# Side-chain swaps in a minibinder against ferredoxin

The target was ferredoxin from Pseudomonadota.

Target sequence: MYVILSSKPGQFRTELVEGLVAVEAYDYLFYGRRTAHFVIAEIAHPVKVKVVEEFGEDVDAASRPAPTINYVPSKFLEQFDTLQGARDALTRLATFGSMDITLAKRDVHARDWRAND

Starting binder sequence: GFLIFAEAHKEVLEELDKSPGGKISKKTVAKVVDKIAKKAKGNEILEKALEEKKESVLKLIEKNPEATERQLGEAIDDIFFKIIFEYLQ

Folding the sequences together gives this model.
Amino acid sequence: MYVILSSKPGQFRTELVEGLVAVEAYDYLFYGRRTAHFVIAEIAHPVKVKVVEEFGEDVDAASRPAPTINYVPSKFLEQFDTLQGARDALTRLATFGSMDITLAKRDVHARDWRAND
Amino acid sequence: GFLIFAEAHKEVLEELDKSPGGKISKKTVAKVVDKIAKKAKGNEILEKALEEKKESVLKLIEKNPEATERQLGEAIDDIFFKIIFEYLQ
């Protein structure tokens, strides 16, 4: 079984937890700018995924509330029987006529996707 | 959940791409999102999320008559991604 872990800089990030094995990673590019990040992970057993609130850069760090952390049971995530099924779901978010909205595959072991947590 | 989010996002942006001068009508947005909301029938959390984000997009269009296609598309993208954080997780 596979799940899609989604992160949107300035809104939230979804972190890997024990029981999830990252298989593929993608940057979501809106006119060349990364506005989201996706990880396709293999799930071995039910887990709670960690979802962390993020604030935009325009929010002064001294005035920020503490970020909300939610632990979401994996049964509430959409699960895919195959890796290709998860890939197909992601491709629905890109490739719109003349609008420049693309997915760029990243090395799943690259530090950049983890650094944007 | 993710597939319904992806479909709503895709269909609204496709209608924006088709629209002359990048000006999508409020009627078109409402029609598209309402169609997708029928597919979420029985999931009250997802139905509510789709209705709320529909209203957010309608207000965005009303308040930004001079916005470019790219500006509207980026704002619509930001609005729909909130479904993942606020209503499906």
């Amino acid at each position: 079984m596979y799940v899609i872990l989604s992160s949107k800089p300035g809104q939230f990030r979804t972190e890997l937890v024990e029981g999830l094995v990252a298989v593929e990673a993608y940057d979501y590019l809106f006119y060349g700018r990364r506005t989201a990040h996706f990880v396709i992970a293999e799930i071995a057993h039910p887990v709670k995924v960690k979802v962390v609130e993020e604030f935009g850069e325009d929010v002064d760090a001294a005035s920020r509330p503490a970020p909300t952390i939610n632990y979401v049971p994996s049964k509430f995530l959409e699960q895919f029987d195959t890796l290709q099924g998860a890939r197909d779901a992601l491709t629905r978010l890109a490739t719109f006529g003349s609008m420049d909205i693309t997915l760029a595959k990243r090395d799943v072991h690259a530090r950049d996707w983890r650094a944007n947590d | 959940g993710f597939l319904i989010f992806a479909e709503a996002h895709k269909e609204v942006l496709e209608e924006l791409d088709k629209s002359p001068g990048g000006k999508i009508s409020k009627k078109t947005v409402a029609k598209v999102v309402d169609k997708i909301a029928k597919k979420a029938k029985g999931n009250e959390i997802l139905e509510k999320a789709l209705e709320e984000k529909k209203e957010s997009v309608l207000k965005l269009i009303e308040k930004n008559p001079e916005a470019t296609e790219r500006q509207l598309g980026e704002a619509i993208d930001d609005i729909f991604f909130k479904i993942i954080f606020e209503y499906l997780q």

All structures and binding effects described here were predicted by computation, and none is an experimental observation.

## The contact faces of binder helices 1 and 4

Trial 1, D17->R + E74->V + F81->Q, was predicted to be severely damaging and gave no reliable complex. In the starting design, D17 had hydrogen-bonded to target S98, E74 had formed a salt bridge with target R33, and F81 had rested among target K8, Y28, A36 and F38. Losing either acid or the aromatic ring could have been responsible.

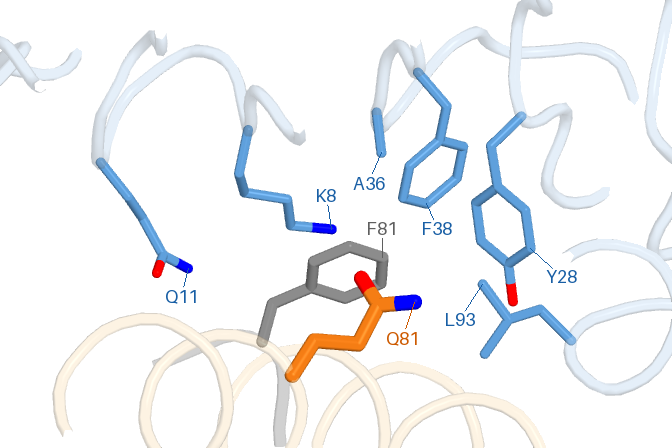
F81->Q overlaid on the earlier pose near target K8, Y28, A36 and F38, with the old side chain gray, the new one orange and target residues blue. Each close-up shows one of several predicted models, with close polar atoms joined by dashes; the text goes by what most predictions agree on, which may be fewer bonds.

With F2->Y + H9->L + G73->I in trial 2, predicted binding was much weaker, and the binder could not be placed with confidence. F2 had occupied a hydrophobic patch formed by target I4, F38, A89, L90 and L93, where a hydroxyl may be hard to accommodate. However, leucine also removed the hydrogen bond from H9 to target Y28, and isoleucine added bulk near target F30 and M99.

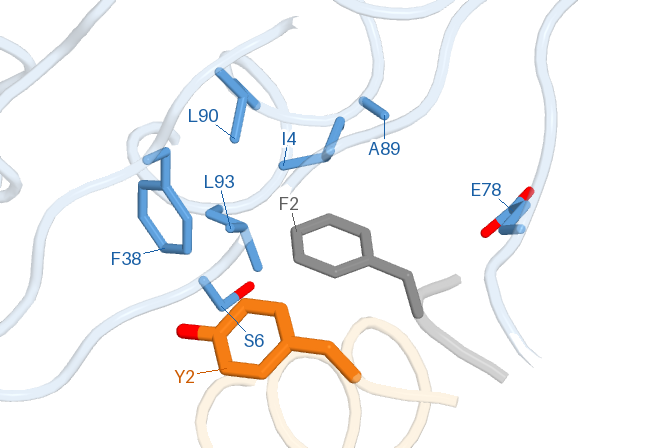
F2->Y beside target I4, F38, A89, L90 and L93.

Trial 3, K10->R + E11->Q, was predicted to improve binding and became the baseline. K10 had lain against target F96. Arginine kept that contact and hydrogen-bonded to the backbone of target R92 and A94, which perhaps outweighed the nearby positive charge of R92. Position 11 had no lasting contact in either form.

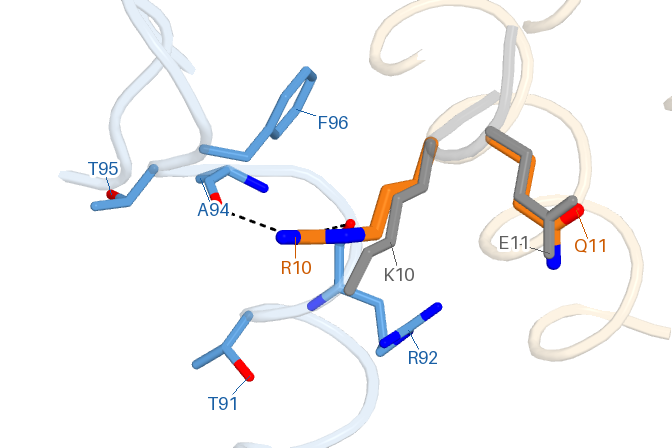
K10->R + E11->Q near target R92, A94 and F96.

In trial 4, L3->R + L16->F made the modelled interaction much weaker. Arginine gained a salt bridge with target E78 but gave up the leucine's contact with target A89, while position 16 still only grazed target M99. Binder R10 also lost its bond to target A94. A new salt bridge was therefore no guarantee of a better design.

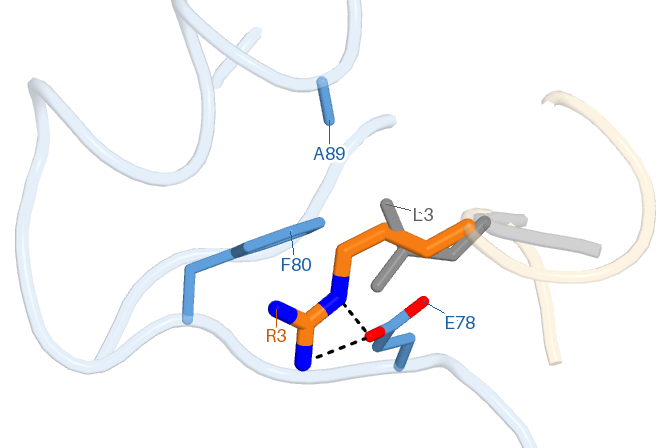
L3->R beside target E78, F80 and A89.

Trial 5, F2->D + E7->S, was predicted to bind far worse, with no dependable pose. E7 had only brushed target R92, so the likelier cause was replacing the ring of F2 with a small, charged group, which is costly to bury in a hydrophobic patch.

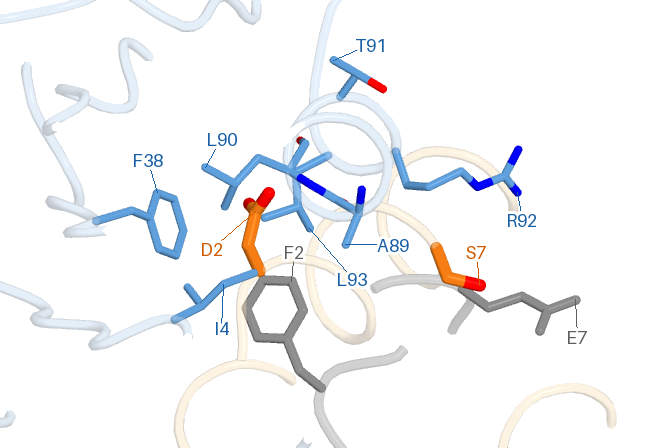
F2->D + E7->S overlaid on the earlier pose near target I4, F38, L90 and R92.

## The target's strands and the helix bearing R92

D78->H + I84->Q, in trial 6, was predicted to impair binding greatly and left the complex unresolved. D78 had formed a salt bridge with target K8, and I84 had covered target S6 and F12. The swaps removed both a complementary charge and a nonpolar surface from this side of helix 4.

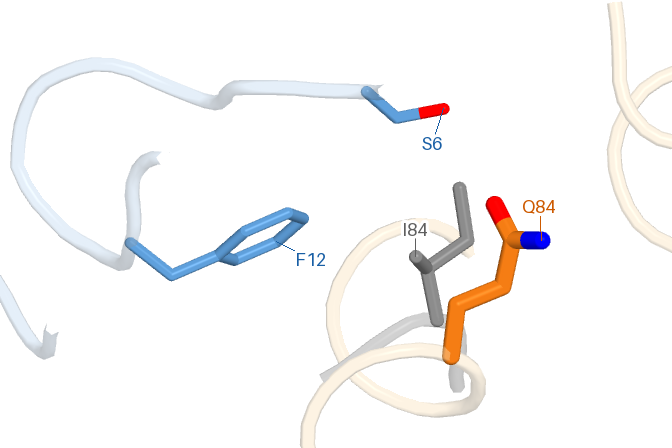
I84->Q overlaid on the earlier pose beside target S6 and F12.

Predicted binding was weaker for A6->I + E14->I + E69->M in trial 7. The new side chains kept their respective partners, target L93, F96 and M99, but binder F2 lost contact with target F38, A89 and L90. The bulkier residue at position 6 may have pushed helix 1 outward, although it was not tested alone.

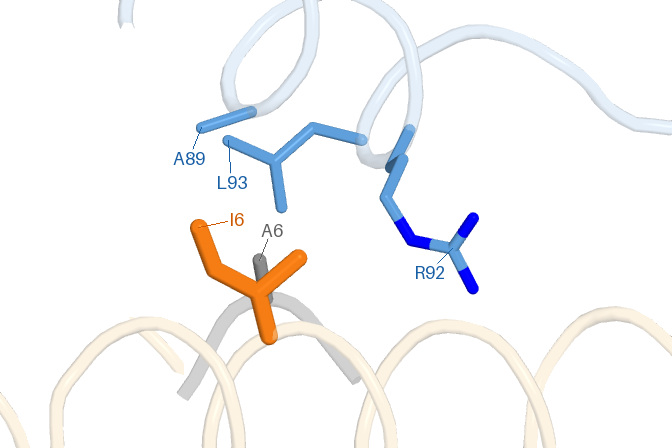
A6->I beside target A89, R92 and L93.

Trial 8, L3->T + E69->K + F85->Y, was predicted to be advantageous, and all three swaps entered the baseline. Threonine traded the leucine's nonpolar contacts for an added hydrogen bond to target E78 and a contact with target R92, suggesting that a small polar residue suited this spot. K69 stayed against target M99, while Y85 retained target F12 and V51 but left E53. The gain could not be assigned to one swap.

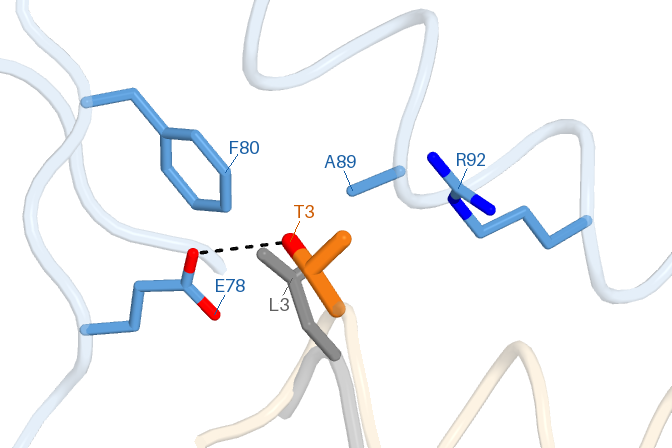
L3->T beside target E78, F80, A89 and R92.

## The loops flanking the target site

In trial 9, D17->E + Y85->G weakened the modelled interaction. The longer acid preserved the hydrogen bonds to target S98, but both it and binder K69 lost contact with target M99. Glycine, which also tends to destabilize helices, removed the ring that had covered target F12 and V51.

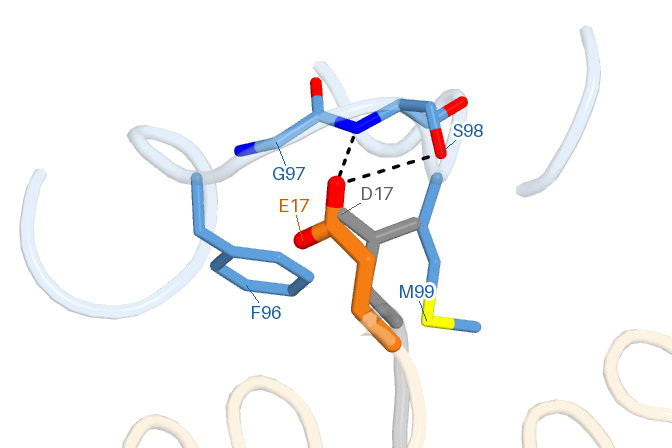
D17->E beside the target loop from F96 to M99.

Trial 10, F2->Y + E7->D + I84->E, was predicted to be highly damaging. Tyrosine left the hydrophobic patch for target F76, and binder G1 and T3 lost their backbone bonds to target E78. The shorter D7 lacked the salt bridge that E7 had by then formed with target R92, and E84 lost even the isoleucine's light contact with target S6 and F12.

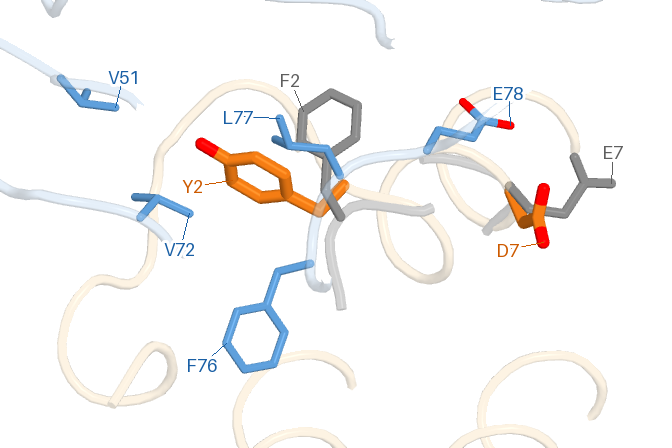
F2->Y + E7->D, with the old binder overlaid on the new pose, near target V72, F76 and E78.

## The polar center of helix 4 and the start of helix 1

For D77->L + D78->A in trial 11, predicted binding was far weaker and no credible pose emerged. D77 had hydrogen-bonded to target Y28, and D78 had paired with target K8. Nonpolar replacements could do neither, and may have left these target groups without partners.

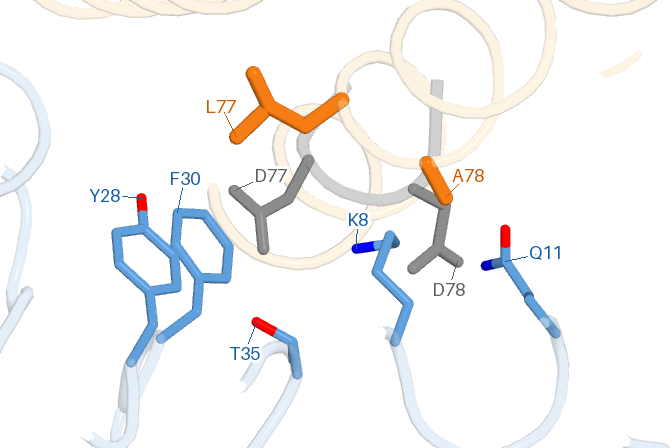
D77->L + D78->A near target K8, Q11, Y28 and F30.

Trial 12, F2->V + T3->Y, was predicted to bind much worse. Valine only skimmed target F76 and E78, suggesting that hydrophobicity without the reach of phenylalanine was insufficient. Y3 stayed against target R92 but lacked the threonine's extra hydrogen bond to E78, and binder A6 lost target R92 and L93.

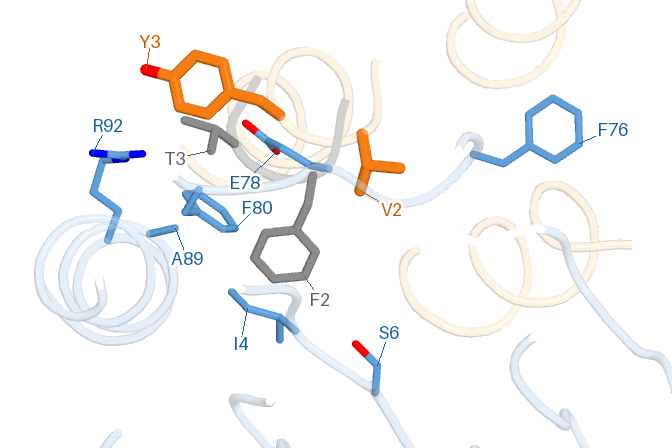
F2->V + T3->Y near target I4, F76, E78 and R92.

## The interface rim and outer helices

Trial 13, E7->R + K69->Y, was predicted to impair binding severely. Arginine replaced the salt bridge to target R92 with neighboring like charges, and repulsion may explain why binder T3 and A6 also lost that residue. Tyrosine did not maintain the lysine's contact with target M99.

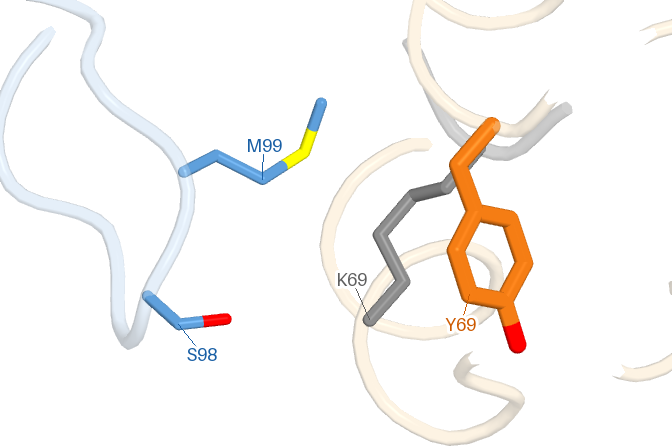
K69->Y near target S98 and M99.

K31->R + E55->Q, in trial 14, was predicted to be tolerated, with essentially no change, and the baseline was kept. These positions in helices 2 and 3 made no persistent contact with the target before or after.

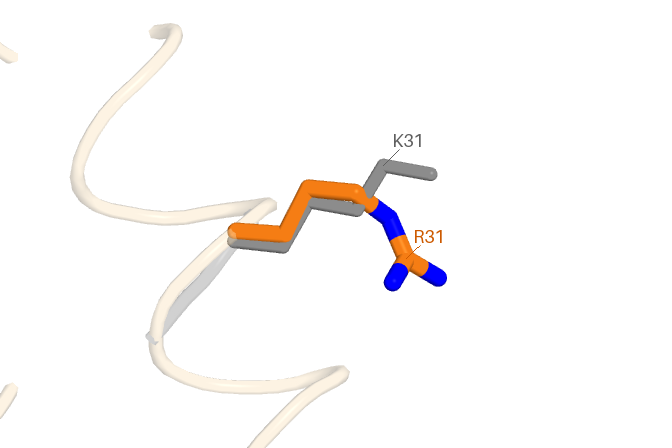
K31->R, with no target residue close enough to be drawn.

In trial 15, I45->R + D77->N made the modelled interaction stronger, and both swaps were carried forward. Arginine reached from helix 3 to target F76, which isoleucine had not contacted. N77 remained against target Y28 without the aspartate's hydrogen bond, so neither that bond nor the charge appeared essential. The new F76 contact was a plausible, though unisolated, source of the gain.

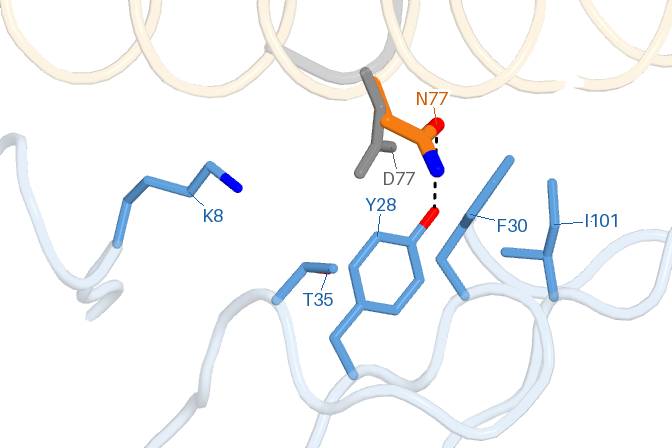
D77->N beside target K8, Y28 and F30.

Trial 16, L16->A + K69->R, was predicted to bind worse. Arginine kept target M99 and added a hydrogen bond to target S98, whereas alanine scarcely reached the methionine that leucine had covered. The lost nonpolar contact may have outweighed the new bond.

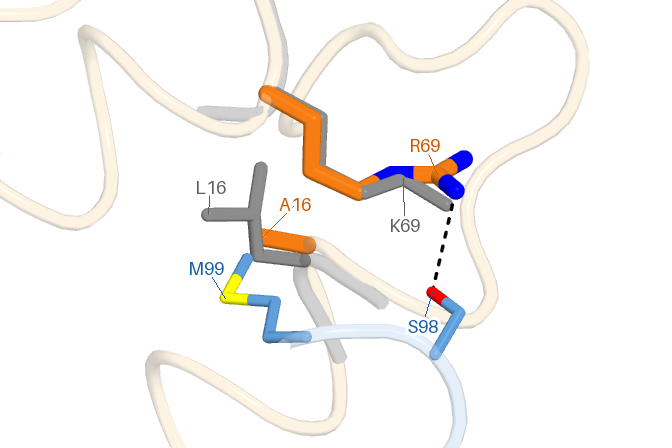
L16->A + K69->R beside target S98 and M99.

## The interface as a whole

The best design came from trial 15 and was predicted to bind far better than the start, with a confidently modelled interface. It carried L3->T + K10->R + E11->Q + I45->R + E69->K + D77->N + F85->Y.

Final binder sequence: GFTIFAEAHRQVLEELDKSPGGKISKKTVAKVVDKIAKKAKGNERLEKALEEKKESVLKLIEKNPEATKRQLGEAINDIFFKIIYEYLQ

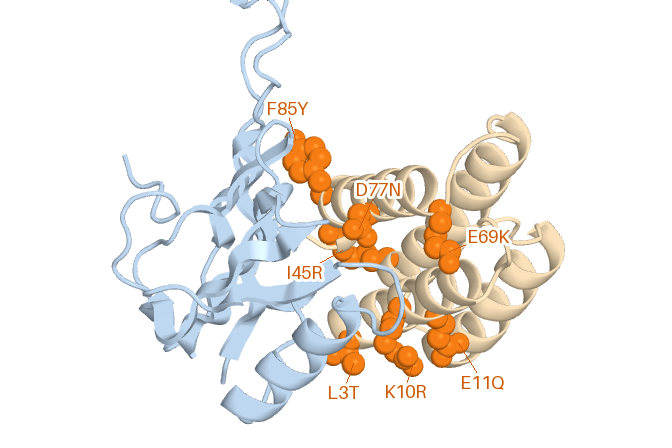
The final complex, with the target pale blue, the binder pale orange and side chains that differ from the start as orange spheres.

Because swaps were always made in groups, preferences at single positions remain inferences. The predictions favor aromatic anchors on the binder: F2 against target I4, F38, A89 and L90, F81 against target Y28, A36 and F38, and a ring at position 85 over target F12 and V51. They also favor a small A6 beside target L93, and L16 against target M99.

Around these contacts, the modelled interface favors binder acids E7, E74 and D78 opposite target R92, R33 and K8, respectively. D17 suits target S98, T3 suits target E78, and a polar but neutral N77 suits target Y28. At the rim, the preferred design sets the long side chains of R10, R45 and K69 against target R92, F76 and M99.

The predictions argue against replacing F2 with a smaller or more polar residue, stripping away the other aromatic anchors, adding bulk at position 6, making position 84 polar, removing the acid at position 78, or placing a positive charge at position 7.